The binder covers a mostly helical surface on a carrier domain-containing protein from the Patescibacteria group. Methionines, aromatic rings and branched side chains make this surface largely hydrophobic, with a glutamate, an aspartate and a short loop offering polar partners.

Target sequence: MEKLKSIIVKIFKVAMSDITDEMSPATIPGWDSMNYLIFIAEVEKEFNLTFTMDEVFNFKNLGDIKAAMRSRGILDV

Starting nanobody (VHH): QLQLVESGGGLVQAGGSMRLSCAASRNIDFDVSGWHRQAPGKQRELVAKILLDSIQYADSVKGRFTISRDNTKNTVYLQMNSLKVEDTAVYYCAAPDFSVGEYYWGQGTQVTVSS

Structure prediction before any mutation:
Amino acid sequence: MEKLKSIIVKIFKVAMSDITDEMSPATIPGWDSMNYLIFIAEVEKEFNLTFTMDEVFNFKNLGDIKAAMRSRGILDV
Amino acid sequence: QLQLVESGGGLVQAGGSMRLSCAASRNIDFDVSGWHRQAPGKQRELVAKILLDSIQYADSVKGRFTISRDNTKNTVYLQMNSLKVEDTAVYYCAAPDFSVGEYYWGQGTQVTVSS
Repeated sequence: MEKLKSIIVKIFKVAMSDITDEMSPATIPGWDSMNYLIFIAEVEKEFNLTFTMDEVFNFKNLGDIKAAMRSRGILDV
Repeated sequence: QLQLVESGGGLVQAGGSMRLSCAASRNIDFDVSGWHRQAPGKQRELVAKILLDSIQYADSVKGRFTISRDNTKNTVYLQMNSLKVEDTAVYYCAAPDFSVGEYYWGQGTQVTVSS
């Protein structure tokens, strides 16, 4: 959990206390398409996982990303 | 409207090599792009993906397949070496365009590996 939060803070420039599953491009100014892709790449690297292209295209919020991580055995997110 | 056109598929003997190409109908960056395949009676699976500077492969093809791109030609490639019968499938390229919220697929190219 703390590793994921640190990536979120670094990439999206939000306070750690503002992190919620509902974070999305609609609510977070720093969540543009480039920062999103950088975030996804960093998550894949730091957690040694692979999202499908369908997943990367279809994630709507942080909650979706966490669910995909949990489905791969990363349960503490 | 963007179109992706795959080419390079066909019949090849096991152990052989083949290169697939995926050409875009207009200039795009392939910041996110990749190849999927679907064997008869199976679900479509990711084979290789480019995400910015990161490249990832399915475990079943690591060491045998290489994805690359040439943005001057608007093309993504899949080099397939040491082909096995189980690589037989229709291969699709895909590229999302986040700027317009569209996800583009090619129509597919058949790869058949004979023993």

Both chains are numbered sequentially, not by an antibody scheme. All structures and binding effects here are computed predictions, not experimental findings. Each variant swaps binder residues in the parent, the best design so far.

## Variant 1

Would Y103V disrupt binding? Yes, predicted binding falls. In CDR3, Tyr103 lies against the target's Met53, Asp54 and Phe57 and hydrogen-bonds to Asp54. Valine is probably too short to cover this patch, though the variant cannot be placed reliably.

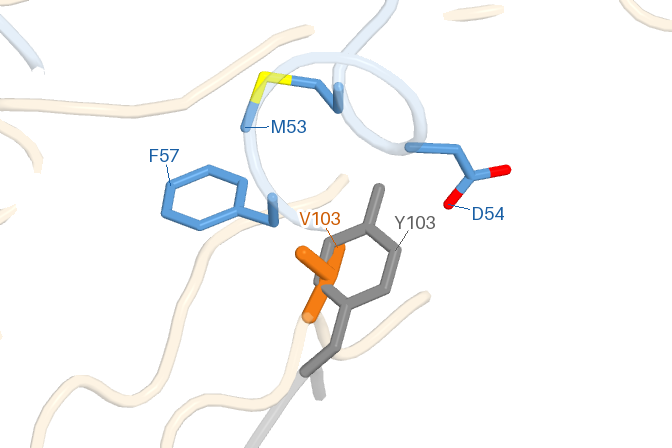
Y103V beside target Met53, Asp54 and Phe57, with the old side chain gray, the new one orange and target residues blue. Here and below, any dashes link polar atoms that lie close in one sampled model; the text follows the consensus of the predictions, so the two can differ.

## Variant 2

Does S33T/L52Y/F98V/G101R improve the fit? No, modelled binding worsens, and the pose is uncertain. The parent's Phe98 contacts target Tyr36, Leu37, Val56 and Phe57, so losing its ring is one plausible cause among the four swaps.

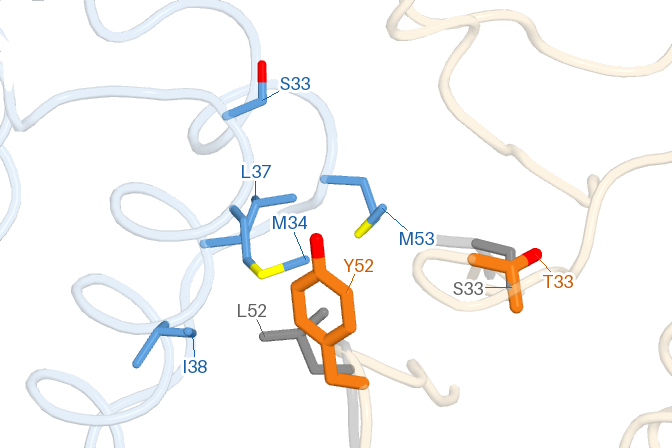
L52Y and S33T near target Met34, Leu37, Ile38 and Met53.

## Variant 3

Is V32I/G34T/F98N/Y103M worth making? Probably not; binding is predicted to fall sharply. No dependable pose emerges. Both binder rings that meet target Phe57 disappear together, which may matter more than the CDR1 swaps.

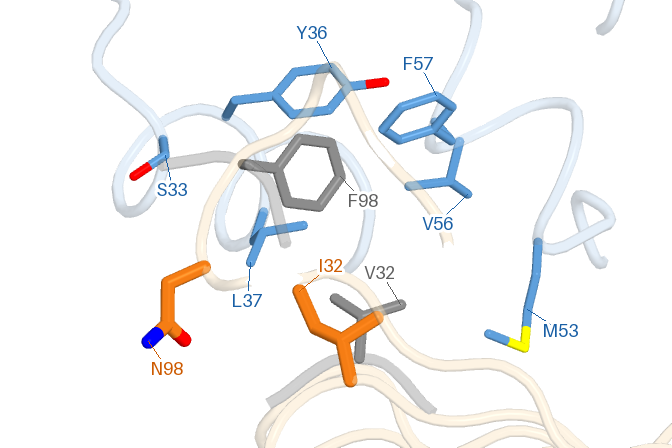
F98N and V32I, laid onto the parent's pose, near target Tyr36, Leu37, Met53 and Phe57.

## Variant 4

Does G34W/L51W weaken binding? Yes, it is predicted to. Binder Gly34 grazes target Met53, while Leu51 in CDR2 rests on target Leu37, Ile40 and Ala41. Tryptophan may crowd either site, but the new contacts are unresolved.

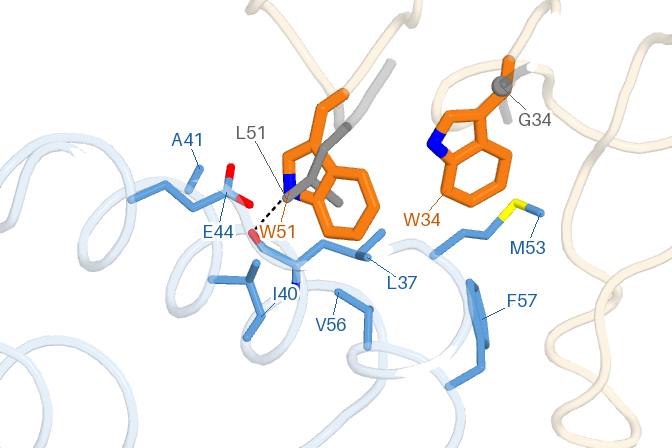
L51W and G34W near target Leu37, Ile40, Ala41 and Met53.

## Variant 5

Would Q56T disrupt binding? No, predicted binding looks undisturbed, and the parent stays. Gln56 in CDR2 hydrogen-bonds to the target's Thr50 and Leu49 backbone. Threonine keeps only the packing against Thr50, suggesting that those bonds add little.

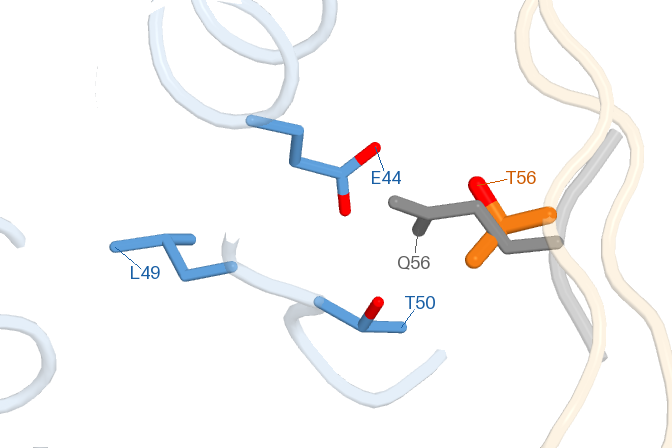
Q56T beside target Glu44, Leu49 and Thr50.

## Variant 6

Does L51D/Y103R improve complementarity? No, computed binding is far worse, with no trustworthy pose. Both swaps put charges where the parent meets hydrophobic side chains, including target Ile40 and Phe57. Stripping water from those charges is probably costly.

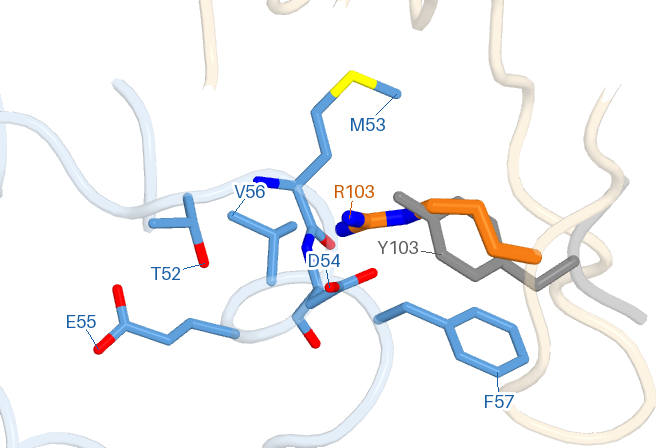
Y103R, laid onto the parent's pose, near target Met53, Asp54 and Phe57.

## Variant 7

Is L52Y/A95V/G101Q/Y103F worthwhile? Probably, yes. A gain in binding is predicted, and this becomes the parent. Binder Tyr52 keeps target Met34 and Leu37 but loses Ile38. In CDR3, Phe103 retains tyrosine's packing without its hydrogen bond, Val95 makes no steady contact, and Gln101 only brushes target Phe57.

In the framework, His36 gains a hydrogen bond to the target's Met53 backbone and Leu46 meets target Thr50 and Thr52, while binder Gln56 loses some contact with the target loop. No single swap can take the credit here.

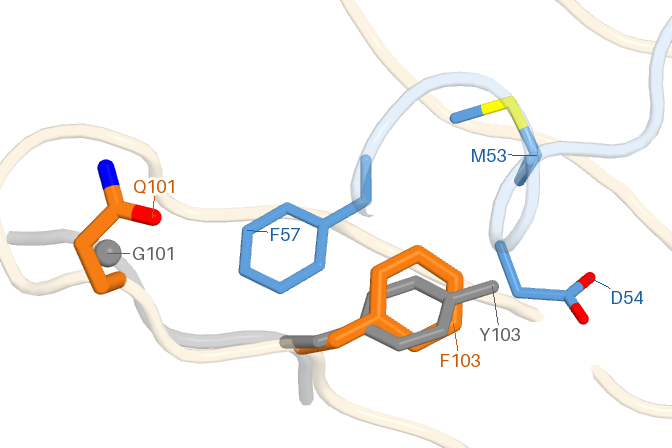
Y103F and G101Q near target Met53, Asp54 and Phe57.

## Variant 8

Does S33V weaken binding? Yes, severely in the prediction, which leaves the pose unsettled. Binder Ser33 hardly reaches target Met53, so contacts do not explain the loss. A branched side chain might distort CDR1.

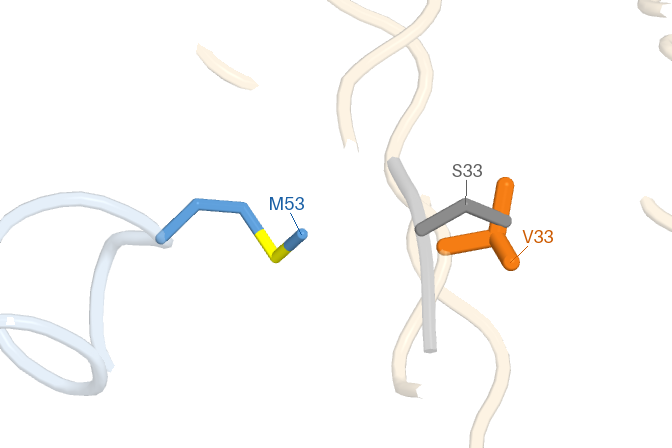
S33V beside target Met53.

## Variant 9

Would F103Y disrupt binding? Yes, modelled binding declines. Tyrosine keeps the ring's contacts and adds hydrogen bonds to target Asp54, but framework Leu46 loses target Thr50 and binder Trp105 loses Asp54. The added bonds may not repay that lost packing.

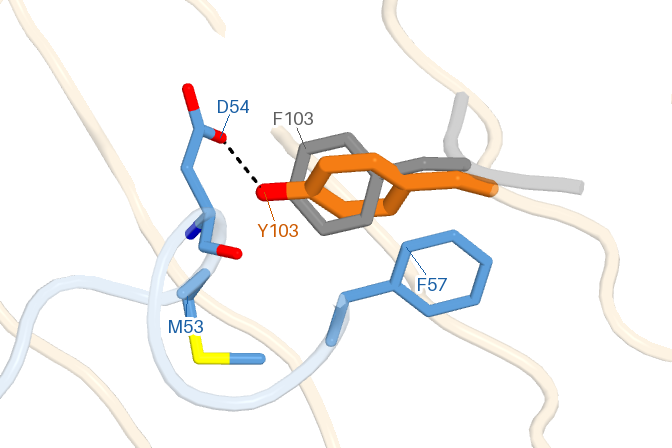
F103Y against target Met53, Asp54 and Phe57.

## Variant 10

Does V32F/F103Y improve the fit? Yes, predicted binding improves, and both swaps carry forward. In CDR1, Val32 reaches only target Leu37, whereas Phe32 spans Leu37, Met53, Val56 and Phe57. Binder Tyr103 again hydrogen-bonds to target Asp54. Since F103Y alone fares worse, the gain points to V32F, whose ring probably fills hydrophobic space between the target's helices.

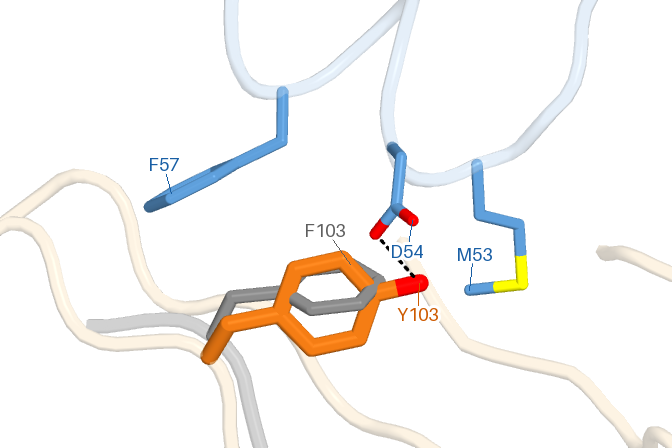
F103Y beside target Met53, Asp54 and Phe57.

## Variant 11

Is Q101G worth making? Probably not; a large drop in binding is expected. Either residue only skims target Phe57, so direct contacts offer no explanation. Elsewhere, binder Phe98 gains target Leu37 and binder Gln56 loses its backbone bond to target Leu49. Glycine may leave CDR3 too flexible.

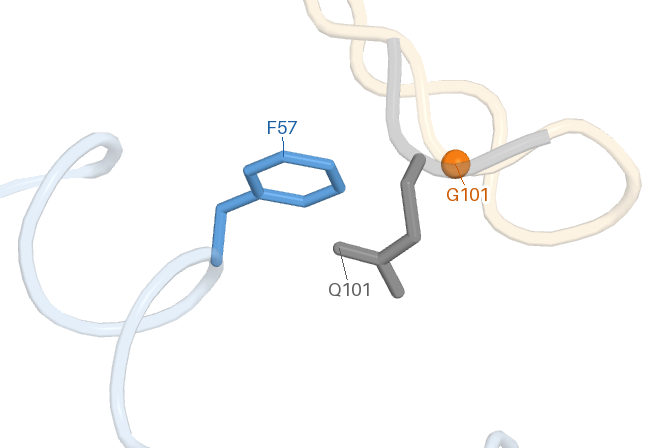
Q101G near target Phe57.

## Variant 12

Does Q56T weaken binding in this parent? No, it is predicted to strengthen it, and the swap is kept. Glutamine's hydrogen bonds to target Leu49 and Thr50 give way to faint contact with Glu44 and Thr50, which does not explain the gain. The same swap is neutral in variant 5, so its value seems to depend on the rest of the binder.

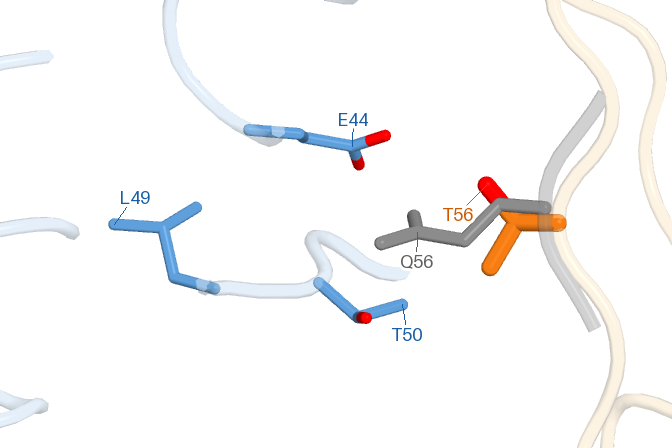
Q56T near target Glu44, Leu49 and Thr50.

## Variant 13

Would D31L/K49R/T56N/Y103T disrupt binding? Yes, computed binding drops steeply. Binder Arg49 preserves lysine's salt bridge to target Glu44 and its bond to the Phe51 backbone. Binder Leu31 and Asn56 pick up target Met34 and Thr50, respectively. The likeliest cause is Thr103, which leaves target Met53 and Asp54 and scarcely reaches Phe57.

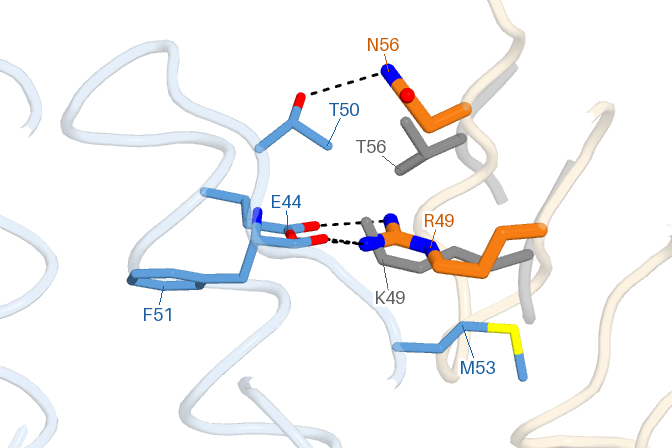
K49R and T56N near target Glu44, Thr50, Phe51 and Met53.

## Variant 14

Does G34Y improve complementarity? No, predicted binding is much worse. Binder Tyr34 presses on target Met53, which glycine only grazes, but binder Phe32 loses Met53, Val56 and Phe57. The new ring appears to displace a more useful one.

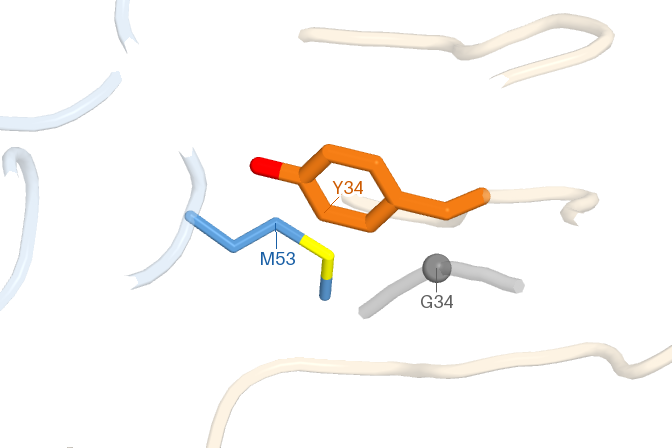
G34Y against target Met53.

## Variant 15

Is S33P/G34K/Y52F/S54T worth trying? Probably not; modelled binding falls a long way, and no reliable pose remains. Proline could bend CDR1, and lysine brings bulk and charge near target Met53, though neither can be separated from the milder CDR2 swaps.

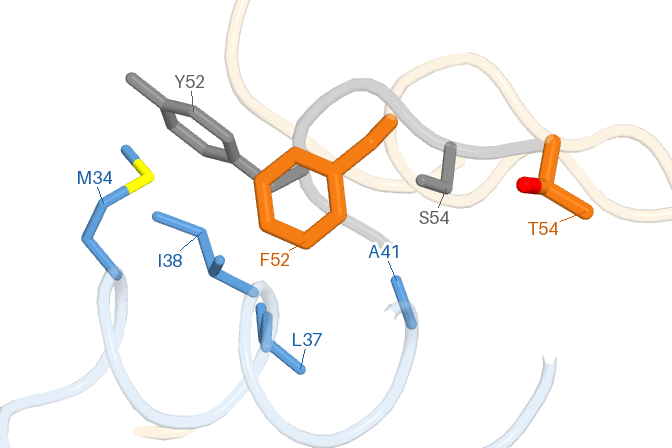
Y52F and S54T near target Met34, Leu37, Ile38 and Ala41.

## Variant 16

Does F32I/Y52L weaken binding? Yes, a large loss is predicted. Binder Ile32 keeps target Leu37, Met53 and Val56 but misses Phe57, while binder Leu52 trades target Met34 for Leu37. Aromatic reach probably matters at one or both positions.

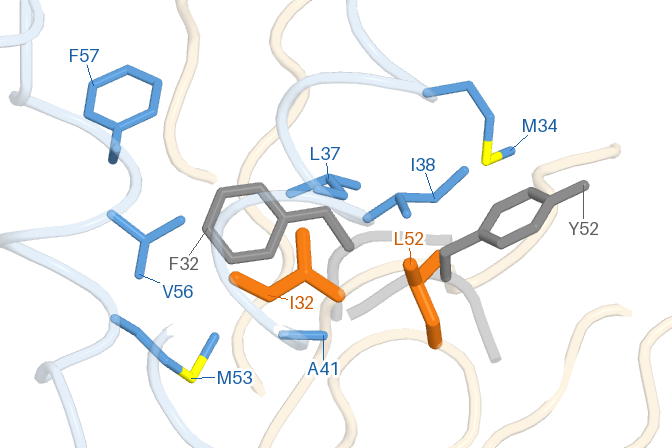
F32I and Y52L near target Met34, Leu37, Ile38, Met53 and Phe57.

## Variant 17

Would Y52F/S54I/E102D/Y103S disrupt binding? Yes, expected binding is far weaker, and the binder's placement is uncertain. Serine removes the ring covering target Met53, Asp54 and Phe57. That fits the other losses at binder position 103, though the accompanying swaps may contribute.

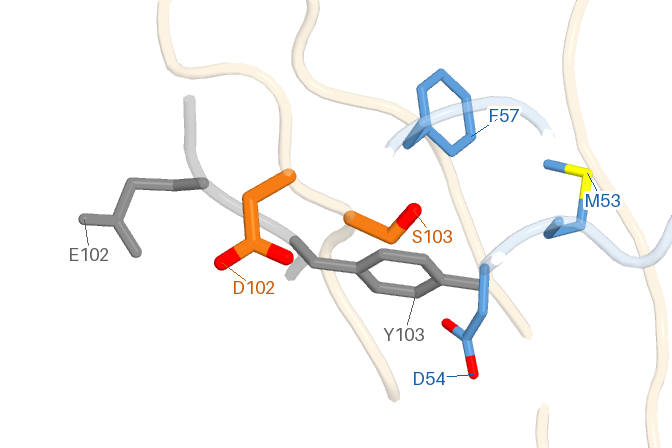
Y103S and E102D near target Met53, Asp54 and Phe57.

## What the target wants

The best design is variant 12, which carries V32F/L52Y/Q56T/A95V/G101Q. It is predicted to bind far better than the start, with moderate confidence in its modelled interface.

Final sequence: QLQLVESGGGLVQAGGSMRLSCAASRNIDFDFSGWHRQAPGKQRELVAKILYDSITYADSVKGRFTISRDNTKNTVYLQMNSLKVEDTAVYYCAVPDFSVQEYYWGQGTQVTVSS

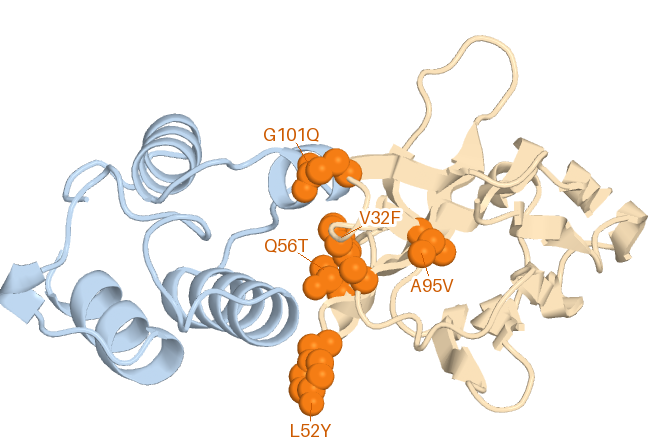
The final complex, with the target pale blue, the binder pale orange and side chains that differ from the start as orange spheres.

The predictions favor aromatic cover for the target's hydrophobic face. Binder Phe32 bridges target Leu37, Met53, Val56 and Phe57, binder Phe98 meets Tyr36 and Phe57, and a ring at binder position 103 covers Met53, Asp54 and Phe57. Tyrosine serves there, although phenylalanine does better in the only direct comparison. The binder's His36, Leu46 and Pro96 further enclose target Met53.

In CDR2, the favored design keeps hydrophobic Leu51 on target Ile40 and Ala41, Tyr52 on target Met34 and Ile38, and positively charged Lys49 opposite target Glu44. The predictions also favor the binder's Ser33, Gly34, Gln101 and, in this setting, Thr56, despite their scant contact.

They disfavor bulk at binder positions 33 and 34, glycine at 101 and loss of the ring at 103. Removing the ring at 98 or putting charge or bulk at 51 also looks unfavorable, though these occur only alongside other swaps. Extra hydrogen bonds alone are a poor guide to predicted binding on this surface.